# Designing a minibinder against a Trebonia nucleotidyltransferase family protein

The target is a nucleotidyltransferase family protein from Trebonia sp., and the sequence used here may be just one domain of it.

Target sequence: MTDDVLTMEELRRRRAEILDLARKRGAHRIAVFGSVARGKARPDTDLDLLVDFELGAFLLDHVALVQDLEELRGLAVDVVTRNALKPRDEHICAEAIDL

The binder is an 83-residue miniprotein with four helices.

Starting design: MNLEEAFEQFLESLSPKEREEFLKKLGKINKKWRDFIKYGAPDPKKKLKELVKEVMDLAEEFRGFSKSPQAFENFMKMLEKMQ

Predicted complex (target, then binder):
Amino acid sequence: MTDDVLTMEELRRRRAEILDLARKRGAHRIAVFGSVARGKARPDTDLDLLVDFELGAFLLDHVALVQDLEELRGLAVDVVTRNALKPRDEHICAEAIDL
Amino acid sequence: MNLEEAFEQFLESLSPKEREEFLKKLGKINKKWRDFIKYGAPDPKKKLKELVKEVMDLAEEFRGFSKSPQAFENFMKMLEKMQ
Repeated sequence: MTDDVLTMEELRRRRAEILDLARKRGAHRIAVFGSVARGKARPDTDLDLLVDFELGAFLLDHVALVQDLEELRGLAVDVVTRNALKPRDEHICAEAIDL
Repeated sequence: MNLEEAFEQFLESLSPKEREEFLKKLGKINKKWRDFIKYGAPDPKKKLKELVKEVMDLAEEFRGFSKSPQAFENFMKMLEKMQ
């Protein structure tokens, strides 16, 4: 298990893998926000992702996506849908970086 | 073992009749999830945990019908990770 700080560069290197995991769970339009997107991640930083779920997706697909991504890097992952954001969360949209 | 495998094993541990009833009730919870992803919630992380808790409570209602205590426990353990 690595203590290296997660970066956008690492995420882009794993883009195909992340997108494939997401596709299997009916998720698309994957973007990174939070500390990783701001370049301020620490070893204990969660990976924060914005996604959209396709119409056929199911509750357990959402749960499985979180679990699949956590296993990929050994970090806590928070998956948030774009529709869950409120106007007060506009800073999240502004900082978000598409994978 | 991943969540999908645990879920399938739990479903297979139920009779066809009980499986149908479980899936019908799970469908009602999934409708709440579809509303959540469509309209959002004040605290999205908390909302997901609440919906997972509803699935756990539903599975508990069906514990006695499972022909495999291990399948039930495996499914519950996978869900508990979200709590």

The site centres on a target helix bearing L59, L60, H62, V63, A64, V66 and Q67, and the preceding loop with F53, L55, A57 and F58. Around these lie the target's R25 and D46, strand residues D78 and T81, and N83, A84 and K86.

All structures and binding outcomes here come from computation, and none has been measured. Each step makes one or more substitutions in the current lead, the best design so far, and is compared with it.

## The target helix from L59 to Q67

Step 1. What does M78→L do in binder helix 4?

Prediction: The modelled interaction is essentially unchanged, and the starting design remains the current lead. Binder M78 hydrogen-bonds to target Q67 through a backbone contact, and leucine keeps that bond. Such a link need not depend on the binder's side chain, which may be why one nonpolar residue can stand in for another.

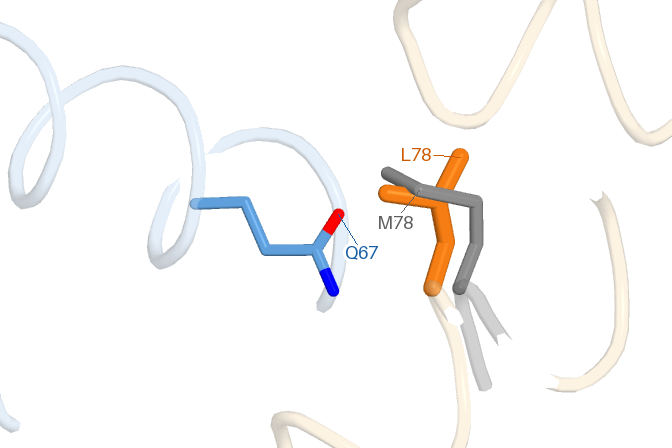
M78→L beside target Q67, with the old side chain in gray, the new one in orange and target residues in blue, as in the other close-ups. Only one of the repeated predictions is pictured each time, with dashes for its possible hydrogen bonds; some don't hold up in repeat predictions, and the text doesn't count them.

Step 2. How does L51→P fare in binder helix 3?

Prediction: It comes out far behind and is dropped. Binder L51 rests against target L59, whereas the proline variant cannot be placed on the target with confidence. Proline lacks both leucine's reach and the backbone NH that a helix needs for hydrogen bonding, so the cause could be lost contact, a distorted helix or both.

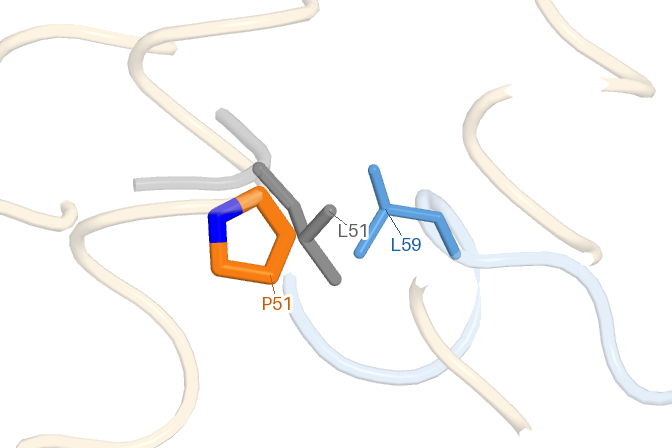
L51→P shown with target L59.

Step 3. What happens with L3→E, near the start of binder helix 1?

Prediction: The modelled interaction gets much weaker, so leucine stays. Binder L3 lies across target L60, V63 and A64, and with glutamate no reliable binding arrangement emerges. That patch is entirely nonpolar, and a carboxylate pressed against it would probably give up its water without finding a partner.

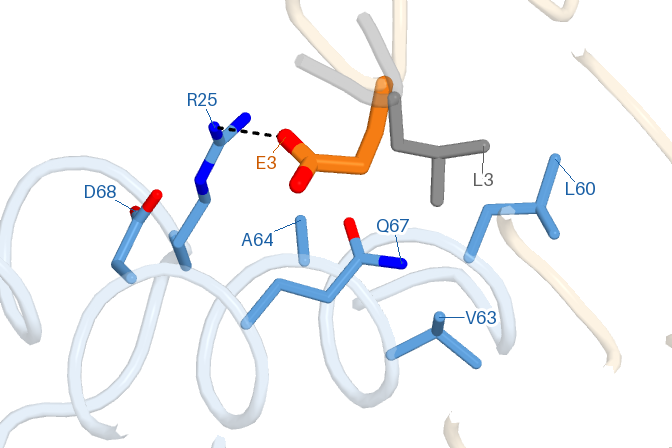
L3→E with target L60, V63 and A64, and nearby R25, Q67 and D68.

## From target F58 and L60 to the strand at D78

Step 4. What comes of pairing F10→Y in binder helix 1 with P42→A in a loop?

Prediction: The pair finishes about level with the current lead and is not adopted. Neither position holds a consistent contact with the target, before or after. The added hydroxyl and the more flexible loop residue seem to be tolerated without offering the interface anything.

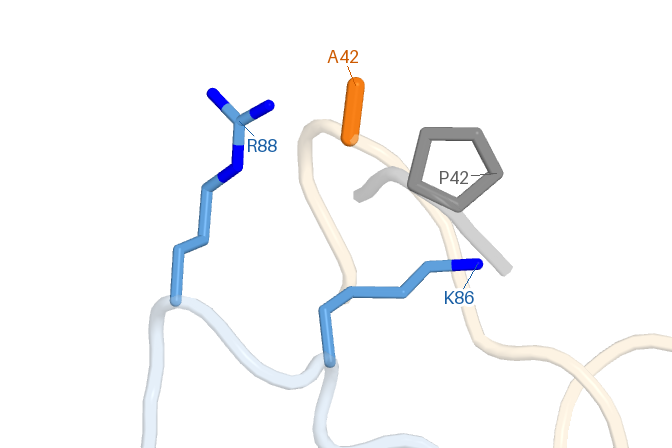
P42→A with target K86 and R88.

Step 5. How do K45→N in binder helix 3 and F75→W in helix 4 work together?

Prediction: This variant falls far behind and is discarded. In the current lead, binder K45 lies against target D78 and binder F75 against target L60, but the variant's position on the target is uncertain. Asparagine removes a long, positive side chain from beside an acid, while tryptophan may be too bulky for the phenylalanine's space. Either could be responsible.

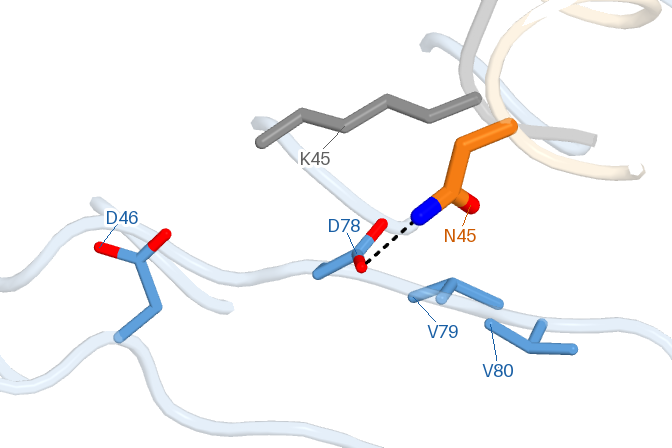
K45→N with target D46, D78, V79 and V80.

Step 6. What is the effect of F7→Y in binder helix 1 together with M78→Y in helix 4?

Prediction: The modelled interaction gets stronger, and the design with both tyrosines becomes the current lead. Binder Y7 meets target L60 as phenylalanine did, and binder Y78 preserves the backbone hydrogen bond with target Q67. Binder L3 loses its contact with target L60.

Tyrosine combines a nonpolar ring with a hydroxyl that can face water, which often suits the edge of an interface. Still, the contacts do not account for the gain, and neither substitution can be credited alone.

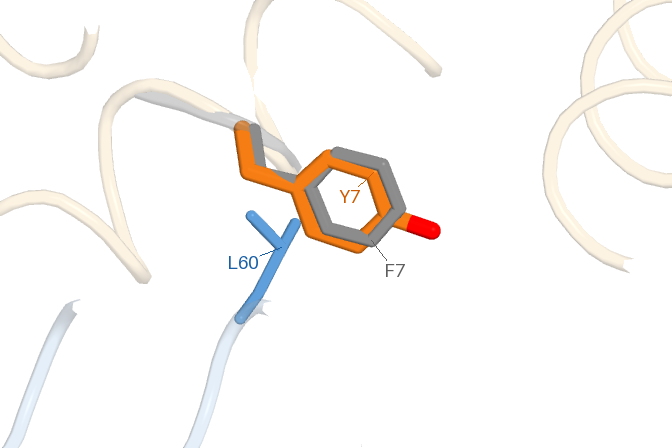
F7→Y next to target L60.

Step 7. What follows from N30→D in binder helix 2 combined with Y78→E?

Prediction: The modelled interaction weakens sharply, and the current lead stands. Binder D30, like N30, touches target F58 and hydrogen-bonds to the backbone of target L59. Binder E78 still has the backbone bond with target Q67.

With the same contacts in place, charge is a possible explanation. Both substitutions bring a carboxylate close to a largely nonpolar surface, where shedding water is costly, though their separate effects are unknown.

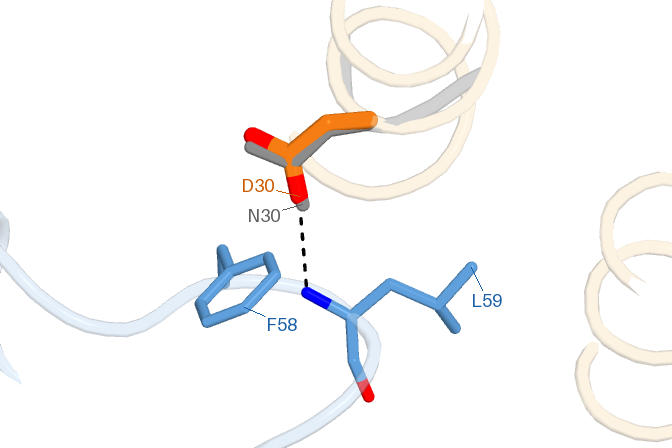
N30→D with target F58 and L59.

Step 8. What does K45→D do by itself?

Prediction: It comes out well behind, by a large margin, and lysine is retained. Binder K45 reaches target D78, with target D46 close by, while the aspartate variant has no dependable placement. A short acid here is probably repelled by those aspartates. This result and step 5 both fit a preference for a long, positive side chain, although only this step isolates the position.

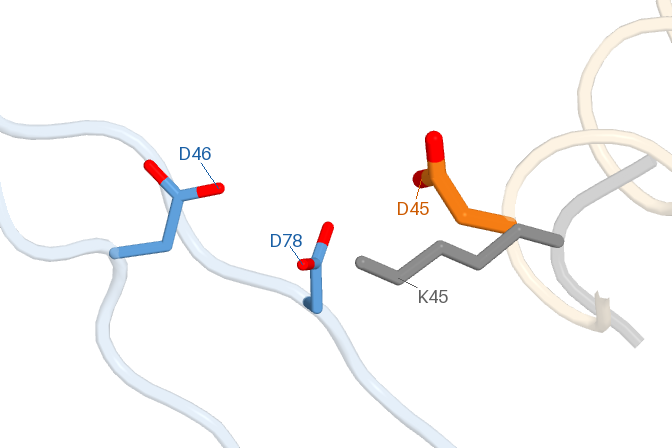
K45→D near target D46 and D78.

## Binder helix 2 and the target loop around F58

Step 9. How does the design respond to W33→K in helix 2 plus A41→D in the following loop?

Prediction: The modelled interaction becomes far weaker, and neither substitution is kept. Binder W33 nestles among target F53, A57, F58, L59 and H62, and also hydrogen-bonds to that histidine. Binder A41 has no regular target partner.

The variant yields no trustworthy complex. Losing tryptophan is the likelier cause, since a thin, charged lysine cannot replace a broad ring in nonpolar surroundings, but the new aspartate may contribute.

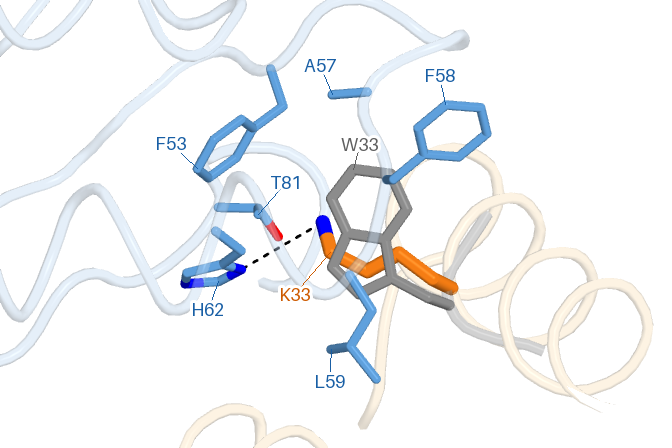
W33→K among target F53, A57, F58, L59, H62 and T81.

Step 10. What about R34→K in binder helix 2 with L79→A in helix 4?

Prediction: The pair lands far behind the current lead and is set aside. Binder R34 only grazes target L55 and A57, and binder L79 just brushes target L60, yet the variant cannot be confidently positioned. Such light contacts hardly explain so large a drop. Lysine keeps the positive charge but has fewer hydrogen-bond donors, and alanine might leave a gap in the binder's own packing.

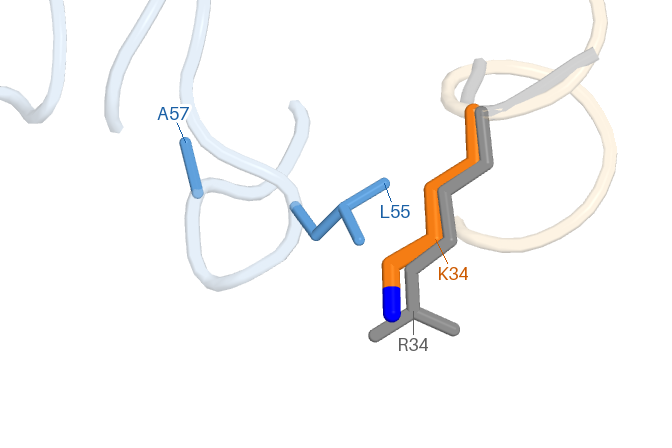
R34→K with target L55 and A57, the variant being overlaid on the earlier design's pose.

Step 11. What does N30→K do as a single substitution?

Prediction: A much weaker modelled interaction results, so asparagine stays. Binder N30 fits against target F58 while bonding to the backbone of target L59. With lysine, how the binder would sit is unclear. Lysine is probably too long for this close approach and brings a charge that is hard to bury. Together with step 7, where aspartate was one of two substitutions, this suggests that a compact, neutral, polar residue suits the position.

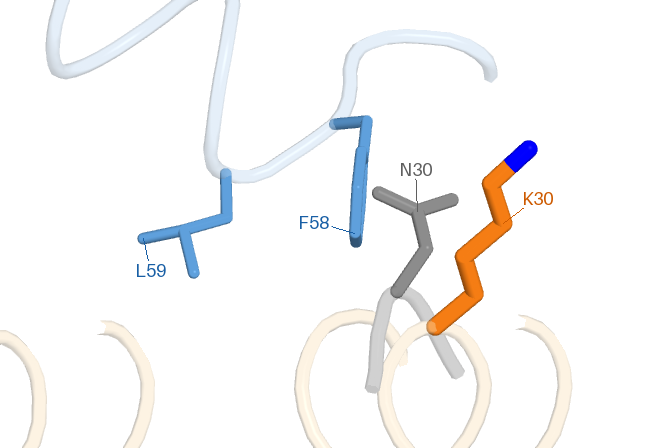
N30→K beside target F58 and L59.

## The target surface near L60 and the rim near A84

Step 12. How do G40→H in a binder loop and L79→F in helix 4 fare?

Prediction: They come out far behind and are not carried forward. Binder G40 skims target N83 and A84, whereas histidine skims only A84. Binder F79 makes fuller contact than leucine did, settling against target L60 and V63.

Added nonpolar contact therefore does not guarantee a better prediction. The loop may need the backbone freedom of glycine, or the larger ring may crowd its neighbours, and this step cannot tell which.

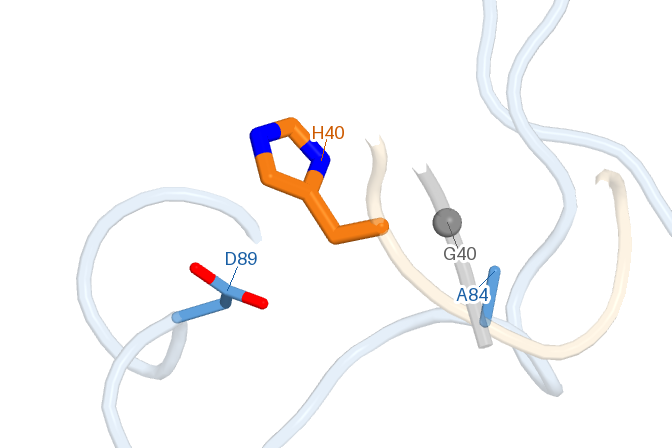
G40→H with target A84 and D89, the old binder being overlaid on the new pose.

Step 13. What happens when binder helix 4 takes both L79→Y and M82→F?

Prediction: The modelled interaction gets much weaker, leaving the current lead in place. Binder Y79 trades leucine's faint contact with target L60 for one with V63. Binder F82 keeps methionine's contacts with target V63 and V66 but loses Q67. Elsewhere, binder L3 regains target L60, binder F36 moves against target A84, and binder Y78 leans on target Q67.

These gains leave the loss unexplained. Two rigid rings may fit this face less comfortably than leucine and flexible methionine do.

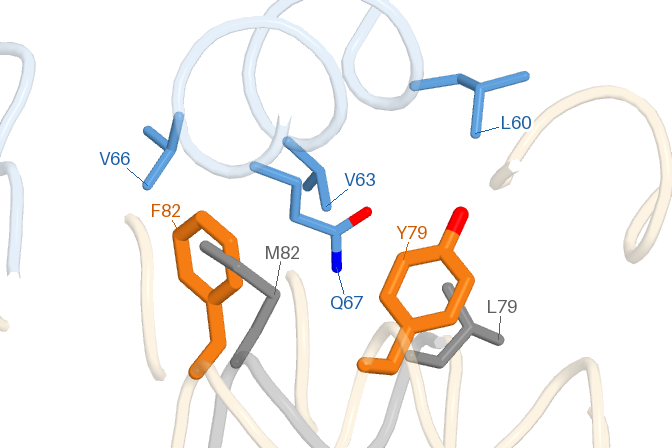
M82→F and L79→Y with target L60, V63, V66 and Q67.

Step 14. What is the result of F36→Y in binder helix 2 with A41→L in the loop?

Prediction: There is no appreciable difference, and the current lead is kept. Binder Y36 has the same glancing contacts with target H62 and A84 as phenylalanine. Binder L41 now just reaches target A84 and K86, and binder R34 gains a hydrogen bond to the backbone of target A57. The rim seems to have room for these larger side chains, with little net benefit.

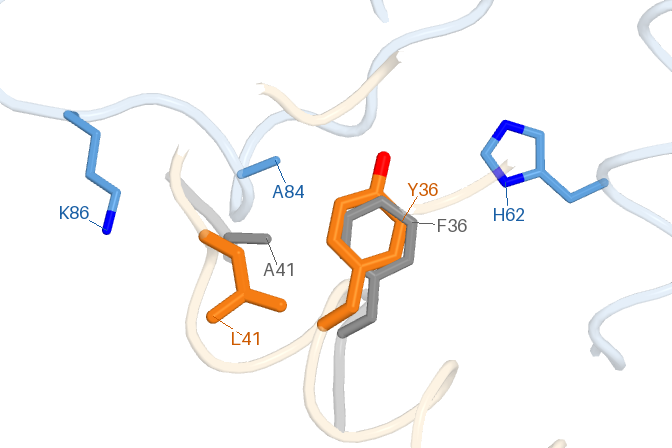
F36→Y and A41→L with target H62, A84 and K86.

## Binder helices 1 and 2 at the edges of the site

Step 15. What does E8→F do in binder helix 1?

Prediction: It comes out ahead and joins the two tyrosines in a new current lead. Neither glutamate nor phenylalanine has a lasting target contact here, but the neighbouring binder Y7 now reaches target F58 as well as L60. The effect is presumably indirect: removing a charge or adding a ring may adjust how helix 1 sits.

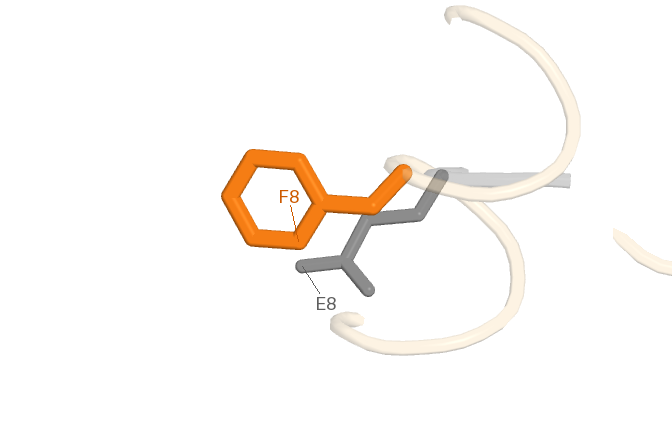
E8→F on the binder, with no target residue near enough to be drawn.

Step 16. How does K38→N fare in binder helix 2?

Prediction: The modelled interaction strengthens, and this variant becomes the current lead. Binder K38 makes only marginal contact with target N83, whereas asparagine forms a hydrogen bond with it. A short amide can both donate and accept hydrogen bonds and has less flexibility to lose than lysine, which plausibly makes it the better partner here.

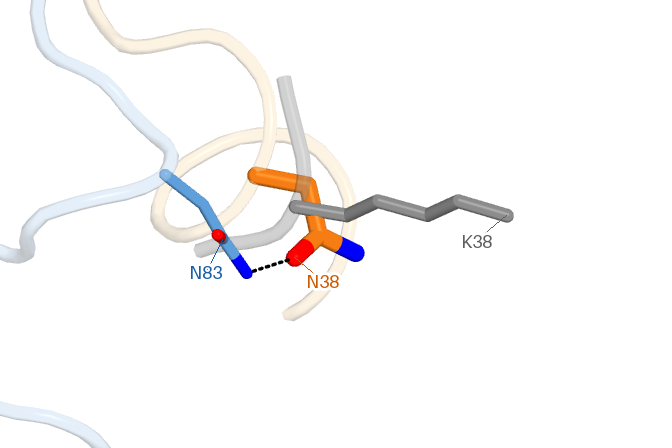
K38→N beside target N83.

## The complete interface

The best design overall is the one from step 16, carrying F7→Y, E8→F, K38→N and M78→Y. It comes out far ahead of the starting design in the prediction, and its interface is modelled with confidence.

Final design: MNLEEAYFQFLESLSPKEREEFLKKLGKINKKWRDFINYGAPDPKKKLKELVKEVMDLAEEFRGFSKSPQAFENFMKYLEKMQ

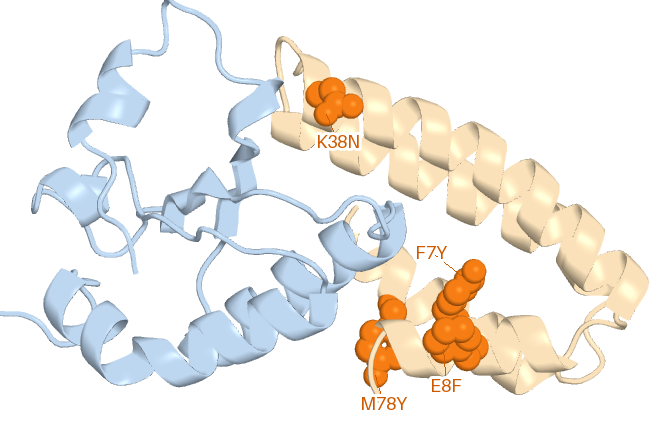
The final complex, with the target in pale blue, the binder in pale orange and the side chains that differ from the start as orange spheres.

## What the predictions favor against this target

The predictions favor nonpolar cover for the target helix and the loop before it. Binder L3 covers target V63 and A64, binder L51 meets target L59, and an aromatic ring at binder position 7 spans target F58 and L60. Binder W33 supplies a broad ring and a hydrogen bond to target H62. Binder L48, F75 and M82 complete the cover along that helix, though none is varied alone.

Around this centre, the models favor matched polar groups: neutral amides at binder positions 30 and 38, for the target's L59 backbone and N83, and lysine at 45, which lies against target D78 and forms a salt bridge with D46 in the final model. That model also pairs binder E4 with target R25 and has backbone hydrogen bonds linking binder I37, Y39 and Y78 to target T81, K86 and Q67 respectively. Phenylalanine at binder position 8 is favored despite having no steady contact.

The clearest things to avoid in the binder, by prediction, are an acid at 3 or 45, lysine at 30 and proline at 51. Replacing W33, G40 or L79, or placing acids at 30 and 78, also looks unfavorable, but that evidence comes only from paired substitutions.